An aspartate on a helix, close to a leucine and a methionine, places a negative charge beside nonpolar surface on the target, the leucyl/phenylalanyl-tRNA--protein transferase of Paracoccaceae. The binder is a nanobody, numbered sequentially rather than by an antibody scheme. All structures and binding changes are computed, not measured.

Target sequence: APLARLYAQLHRAGHAHAVDVRYDGAFAGGIFGVTLGAAFFGESMMSARTNGSKMALLWISSHLARCGFTLFDTQFLTPHLQRMGGLEIPRADYRLMLADALSRRADLSSHPLPTAGQLWQEITQTS

Starting nanobody: DVQLQASGGGSVQAGGSLRLSCVASQNIDKFSFLGWYRQVPGSQRERVALINGDKLHYAGSVEGRFTISRDNAKNSIYLQMNNLKPEDSAVYYCRAFTLLSYWGQGTQVTVSS

In silico complex, binder last:
């Protein structure tokens, strides 16, 4: 199946993390950010193929939830992207969510990245 | 998937009271935040009240008049609204969230002068 040729890799250097999505070994897209407590701060995205960065976003979002993160801050990526997929956070809520996330601990290495098949199943089963 | 069912809205004269209820399809213990928001047509939703663990947060316009509470055994979130004013008229939405947010379908509150 095409999903067997699609996979993601997690790269880490201290608190900095990147997820890159690959198809048949070739880079398709990625997202880079930093962690603090249970928050992940998205800093940049890149796409080498159509929808590559969107796939990376879906992958990191699933992975963050699996690892117990409580805040995904995308405000530095793009305002357009922040308003897509229900990721917009009202300003008043942000401070409370940040304080809560910083009081917790989570680690992107605590679980393996989902496989493409697992990610596909989540997308098709989300109501 | 978590479903939230809001109820308890209605029409009331200024000075009156209403109690909103929101029943979740799963245990509400797992959420970092439980809250009520409201929206009038043409405006963004605004936070009315929020529970974060032992901490309660209220919008300044409702503090002292509204009380948020929870009943974990019934998987329910409540908003007691006292001394209602016409400016409290809105659709009220319950919300439960950690990383992902889940919203109720909304319940209309109309306060006449």
């Amino acid at each position: 199946a095409p999903l067997a040729r699609l996979y993601a890799q997690l790269h880490r250097a201290g608190h900095a993390h990147a997820v890159d999505v690959r198809y048949d070994g070739a880079f398709a897209g990625g997202i880079f950010g930093v962690t603090l407590g249970a928050a992940f701060f998205g800093e940049s995205m890149m796409s080498a193929r159509t929808n590559g960065s969107k796939m990376a976003l879906l992958w990191i979002s699933s992975h963050l939830a699996r690892c117990g993160f409580t805040l995904f801050d995308t405000q530095f990526l793009t305002p357009h992207l922040q308003r897509m997929g229900g990721l917009e956070i009202p300003r008043a809520d942000y401070r409370l969510m940040l304080a809560d996330a910083l009081s917790r601990r989570a680690d992107l290495s605590s679980h393996p990245l989902p496989t493409a098949g697992q990610l596909w199943q989540e997308i098709t089963q989300t109501s | 998937d978590v479903q939230l069912q809001a109820s308890g809205g209605g029409s009331v004269q200024a000075g009156g009271s209403l109690r909103l209820s929101c029943v979740a399809s799963q245990n509400i213990d797992k959420f970092s935040f439980l809250g009520w928001y409201r929206q009038v047509p043409g405006s963004q939703r605004e936070r009315v009240a929020l529970i974060n663990g032992d901490k309660l947060h209220y919008a300044g316009s409702v503090e002292g008049r509204f009380t948020i509470s929870r009943d974990n055994a019934k998987n329910s979130i409540y908003l007691q609204m006292n001394n209602l004013k016409p400016e409290d008229s809105a659709v009220y939405y319950c919300r439960a969230f950690t990383l992902l947010s889940y919203w109720g379908q909304g319940t209309q509150v109309t306060v006449s002068s």

Initially, binder Tyr37, Arg47 and Arg95 surround that aspartate, target Asp93. Each variant carries substitutions in the nanobody and is compared with the reference, the best design up to that point.

## Variant 1

Seemingly, changing phenylalanine 33 to asparagine leaves predicted affinity far below that of the reference. This CDR1 ring lies against Leu96, Met97 and Asp100 of a target helix. A small polar amide probably cannot cover that surface, and no reliable binding arrangement emerges.

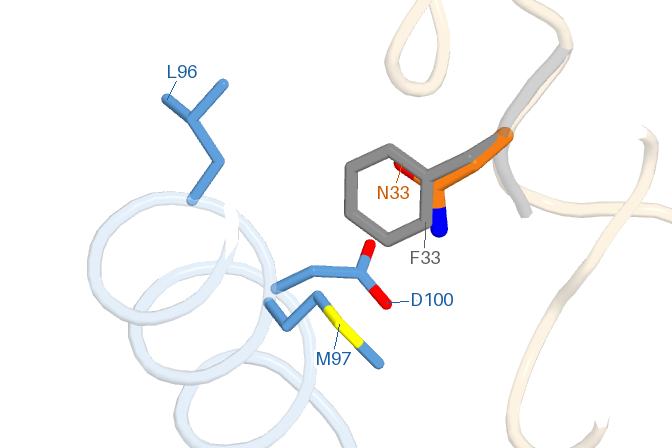
Phenylalanine 33 (gray) to asparagine (orange), overlaid on the reference pose, with target Leu96, Met97 and Asp100 (blue). Here and below, any dashes link polar atoms that lie close in one sampled model; the text follows the consensus of the predictions, so the two can differ.

## Variant 2

Should leucine 100 be changed to phenylalanine, the target is expected to be held more tightly. The CDR3 leucine has no consistent partner, whereas the ring reaches target Ser61 and Leu87, plausibly burying more surface. This variant becomes the reference.

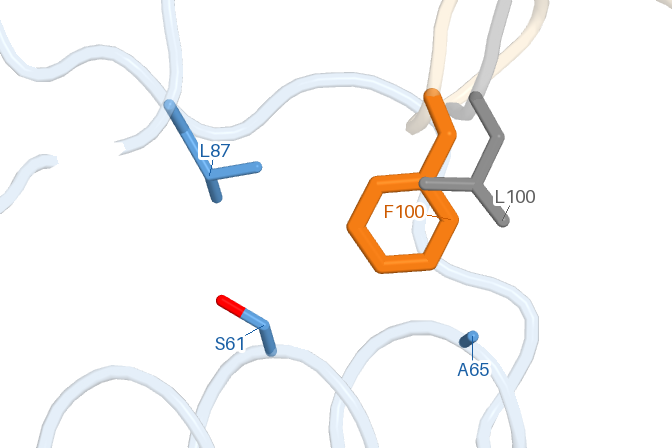
Leucine 100 to phenylalanine, with target Ser61, Ala65 and Leu87.

## Variant 3

Changing phenylalanine 33 to valine, leucine 50 to tryptophan and phenylalanine 100 to tryptophan brings a steep decline in predicted binding. Valine shortens the side chain covering the target helix, while the tryptophans add bulk in CDR2, near target Leu96, and in CDR3. The complex cannot be placed with confidence, and no single substitution can be blamed.

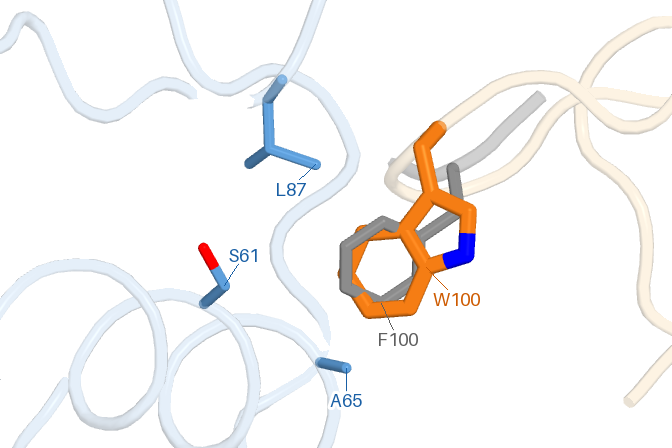
Phenylalanine 100 to tryptophan, overlaid on the reference pose, with target Ser61, Ala65 and Leu87.

## Variant 4

When leucine 99 is changed to aspartate, the modelled complex is much weaker. This CDR3 leucine nestles among target Leu64, Ala65, Leu71 and Phe72, where a helix meets a strand. Burying a carboxylate there is probably costly, and the variant finds no dependable pose.

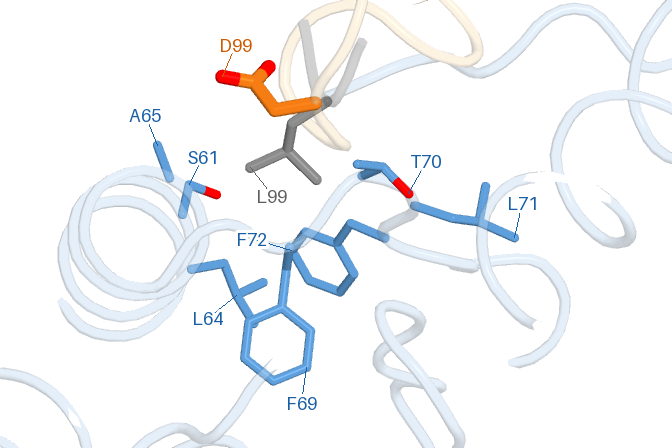
Leucine 99 to aspartate, overlaid on the reference pose, with target Ser61, Leu64, Ala65 and Phe69 through Phe72.

## Variant 5

With phenylalanine 97 to isoleucine, leucine 99 to valine and phenylalanine 100 to glutamine, predicted affinity is lower than that of the reference. Within CDR3, Ile97 still meets target Met97, but the shorter Val99 trades target Leu64, Leu71 and Phe72 for Phe69 and Thr70. Gln100 only grazes target Ser61. Reduced hydrophobic burial may explain the combined loss.

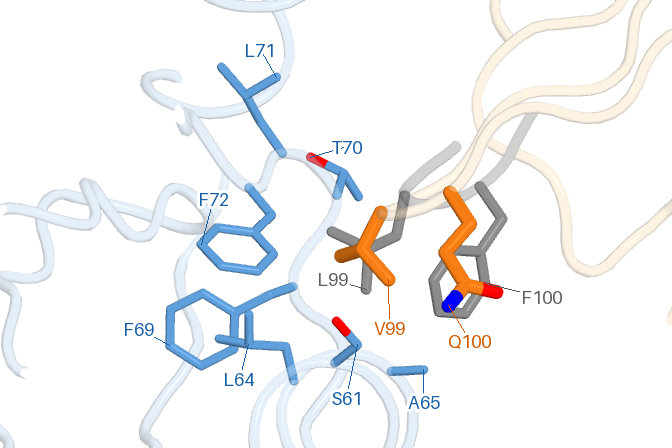
Leucine 99 to valine and phenylalanine 100 to glutamine, with target Ser61, Leu64, Ala65 and Phe69 through Phe72.

## Variant 6

Should serine 32 be changed to threonine, the target is predicted to be held about equally tightly. Both small CDR1 side chains merely brush target Thr70, Asp100 and Arg104, so the added methyl seems to contribute little. The reference keeps serine.

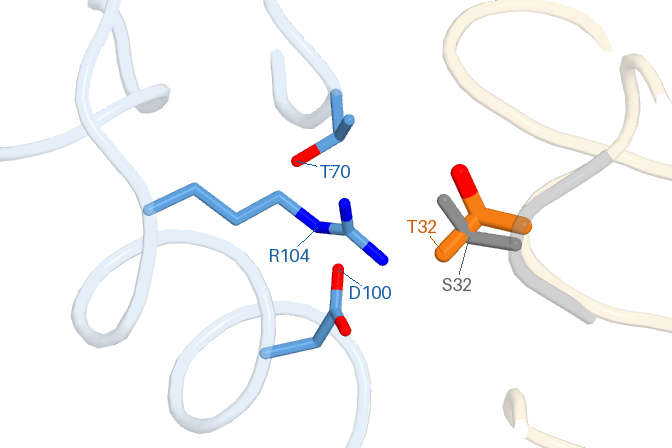
Serine 32 to threonine, with target Thr70, Asp100 and Arg104.

## Variant 7

Changing phenylalanine 97 to tryptophan produces a decline in computed binding. Either ring rests against target Met97, so the contacts do not explain the loss. The larger indole may fit less comfortably.

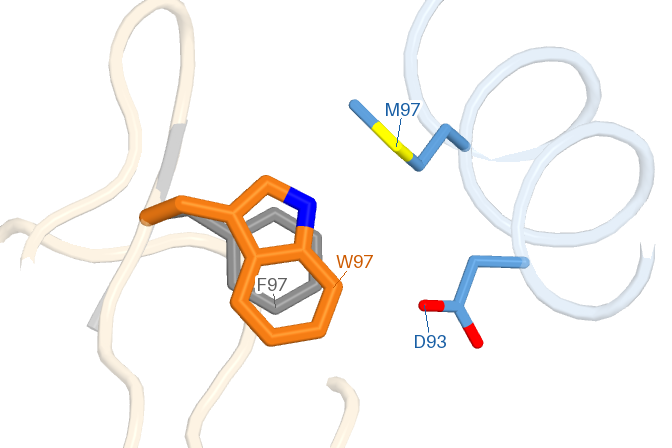
Phenylalanine 97 to tryptophan, with target Asp93 and Met97.

## Variant 8

When serine 32 to histidine, leucine 99 to methionine and phenylalanine 100 to leucine are combined, the predicted complex is weaker. His32 gains hydrogen bonds to target Asp100 and Arg104, and Met99 retains the leucine's partners while adding target Ser61 and Thr70. Leu100, however, only skims target Gly85 and Leu87. This reverses the earlier gain at position 100, which may outweigh the new contacts, although the effects are not separated.

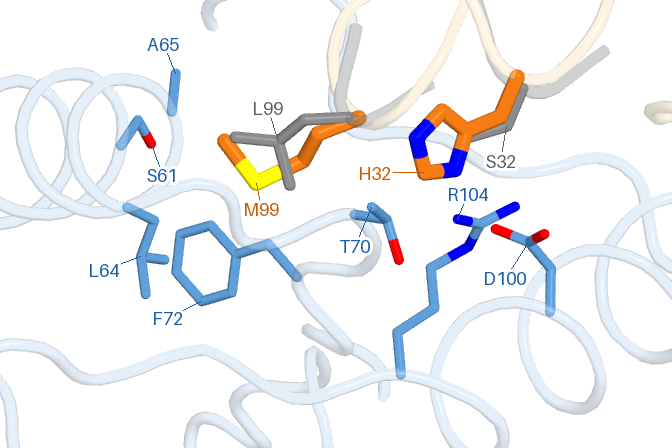
Leucine 99 to methionine and serine 32 to histidine, with target residues including Leu64, Phe72, Asp100 and Arg104.

## Variant 9

Changing lysine 30 to arginine appears to leave predicted affinity about level with the reference. Neither basic side chain engages the target consistently from this CDR1 position, which probably explains the indifference. Lysine stays.

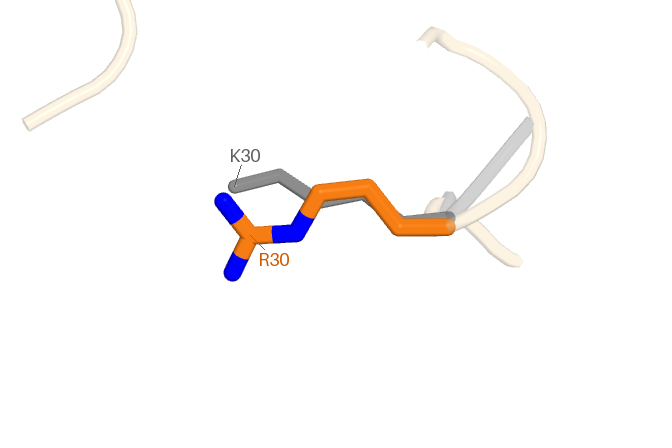
Lysine 30 to arginine, with no target residue near enough to draw.

## Variant 10

Should threonine 98 be changed to asparagine, the modelled hold on the target is about the same. Both small polar CDR3 residues lie against Thr70 in a target loop, which seems to accept either. Threonine is retained.

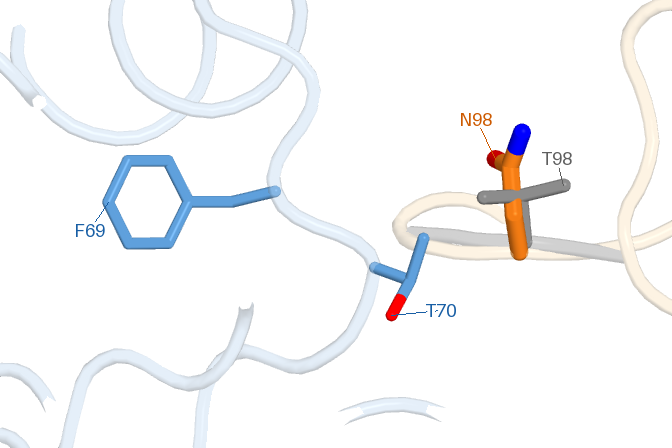
Threonine 98 to asparagine, with target Phe69 and Thr70.

## Variant 11

Changing asparagine 52 to lysine causes a large drop in predicted binding. The CDR2 asparagine forms a hydrogen bond with target Asp100, whereas the lysine variant has no trustworthy placement. Although opposite in charge to the aspartate, lysine may be too long to reproduce that bond, and target Arg104 nearby could repel it.

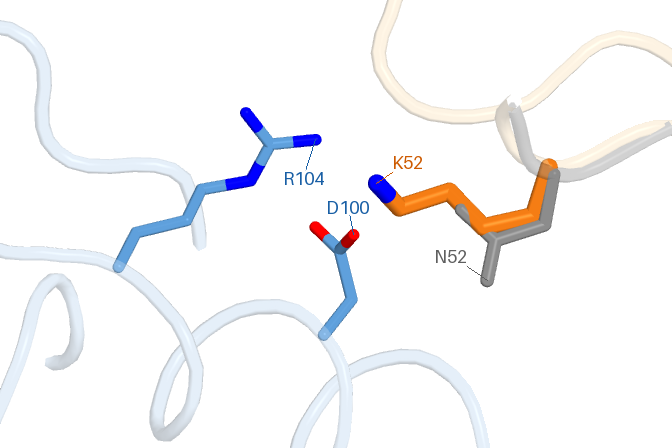
Asparagine 52 to lysine, overlaid on the reference pose, with target Asp100 and Arg104.

## Variant 12

When serine 32 to threonine, histidine 57 to tyrosine and arginine 95 to leucine are introduced, the modelled complex is much tighter. Thr32 settles against target Thr70, and Tyr57 in CDR2 keeps the histidine's contact with target Leu96. In CDR3, Leu95 gives up a salt bridge to target Asp93 and lightly contacts target Ile89 and Met97.

The pose shifts: binder Tyr37 now reaches target Pro90, binder Arg47 lies against target Asp93, and binder Phe97 gains target Leu71. Removing a long charged side chain may permit closer seating, but the gain belongs to the set, and threonine alone was neutral. This variant becomes the reference.

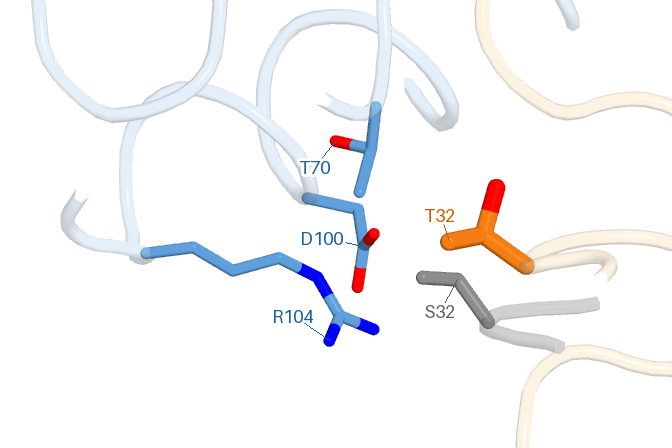
Serine 32 to threonine, with target Thr70, Asp100 and Arg104.

## Variant 13

With threonine 32 to asparagine, leucine 99 to isoleucine and serine 101 to aspartate, predicted affinity falls below that of the reference. Asn32 still meets target Thr70, and Ile99 preserves backbone hydrogen bonds to target Thr70 and Phe72. In CDR3, Asp101 loses the serine's hydrogen bonds to the backbone of target Arg83 and Met84, and instead sits against nonpolar target Ile89. That exchange is a plausible but unisolated cause.

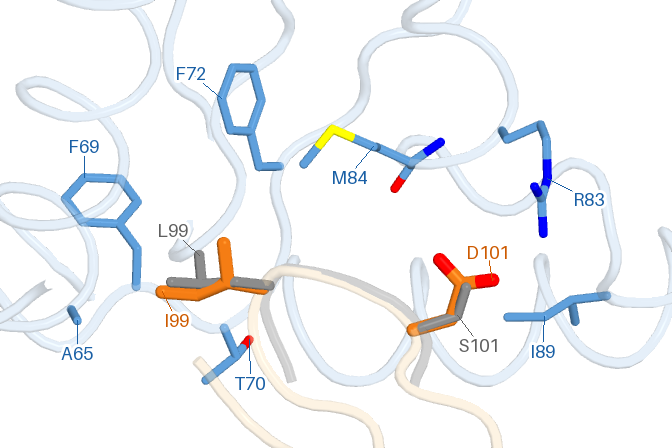
Leucine 99 to isoleucine and serine 101 to aspartate, with target residues including Thr70, Phe72, Arg83, Met84 and Ile89.

## Variant 14

Should threonine 32 to lysine, asparagine 52 to serine and phenylalanine 97 to tyrosine be adopted, the target is expected to be held far more weakly. Lys32 keeps target Thr70 and Tyr97 adds target Leu87, but the shorter Ser52 loses the hydrogen bond to target Asp100. Binder Leu99 also loses its backbone bonds, and binder Phe33 leaves target Leu96, suggesting that the set disturbs the fit broadly.

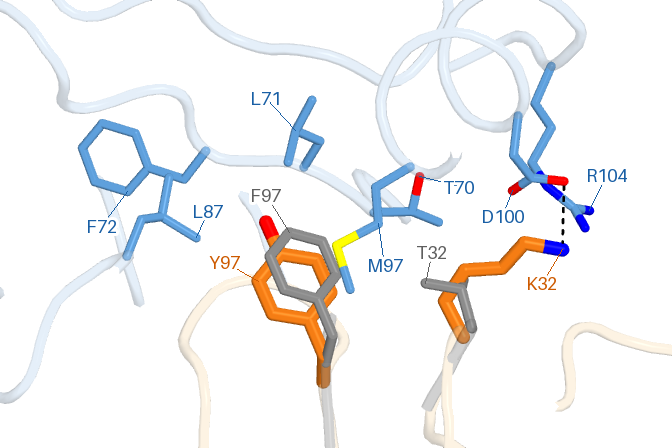
Phenylalanine 97 to tyrosine and threonine 32 to lysine, with target residues including Thr70, Leu71, Leu87, Met97 and Arg104.

## Variant 15

Changing phenylalanine 100 to arginine gives no clear shift in predicted binding. The ring touches target Ser61, Phe72 and Met84 in this pose. Arginine keeps only Met84, perhaps through its aliphatic stem, while binder Leu99 picks up target Phe72. A ring therefore seems dispensable here, though the reference retains it.

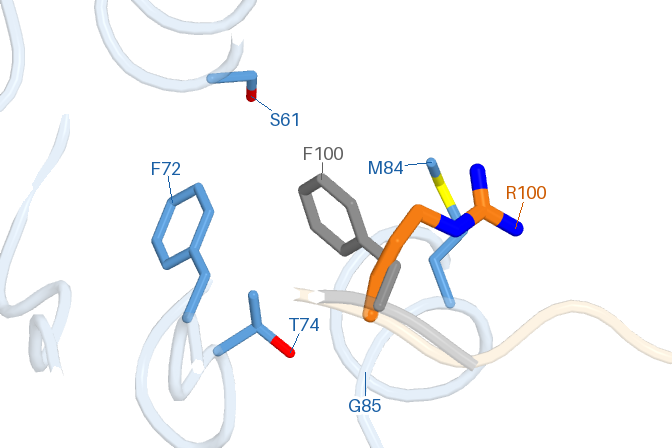
Phenylalanine 100 to arginine, with target Ser61, Phe72, Thr74, Met84 and Gly85.

## Variant 16

When phenylalanine 33 is changed to methionine, the computed complex is weaker. Both residues contact target Leu96, Met97 and Asp100, so the partners alone offer no explanation. A rigid, flat ring may cover the helix better than a flexible chain.

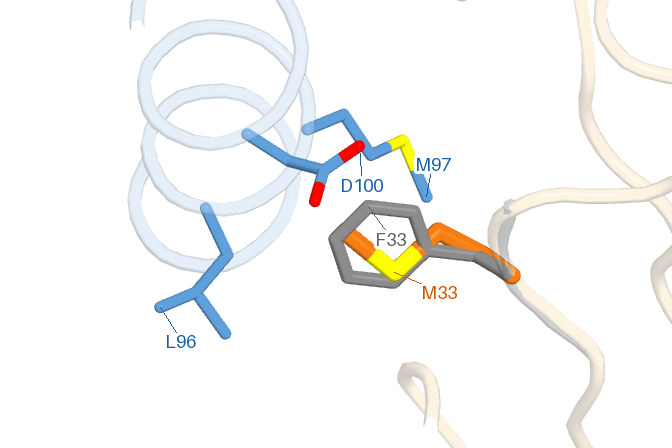
Phenylalanine 33 to methionine, with target Leu96, Met97 and Asp100.

## Final design and site preferences

The best design is variant 12, with a confidently modelled interface and much stronger predicted binding than the start. It carries serine 32 to threonine, histidine 57 to tyrosine, arginine 95 to leucine and leucine 100 to phenylalanine.

Final nanobody: DVQLQASGGGSVQAGGSLRLSCVASQNIDKFTFLGWYRQVPGSQRERVALINGDKLYYAGSVEGRFTISRDNAKNSIYLQMNNLKPEDSAVYYCLAFTLFSYWGQGTQVTVSS

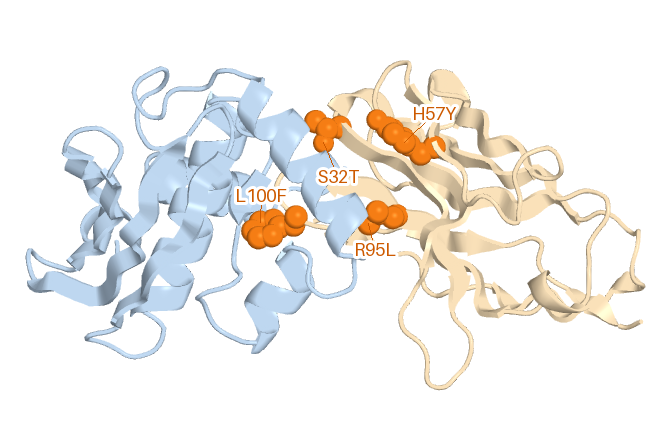
The final complex, with the target pale blue, the binder pale orange and side chains differing from the start as orange spheres.

The predictions favor a hydrophobic centre, with binder Phe33 and Phe97 against the target helix bearing Met97, and binder Leu99 in the pocket by target Leu64 and Leu71. Around it, they favor compact hydrogen-bonding residues: binder Asn52 for target Asp100 and, less certainly, binder Ser101 for the backbone of target Arg83 and Met84. Framework Tyr37 and Arg47 engage target Asp93, while Tyr57 and Leu95 are supported only as part of their set.

Binder position 100 prefers phenylalanine to leucine but tolerates arginine in the final pose, and positions 30, 32 and 98 accept conservative changes. The predictions argue against aspartate at 99, lysine at 52, tryptophan at 97 and replacing the ring at 33.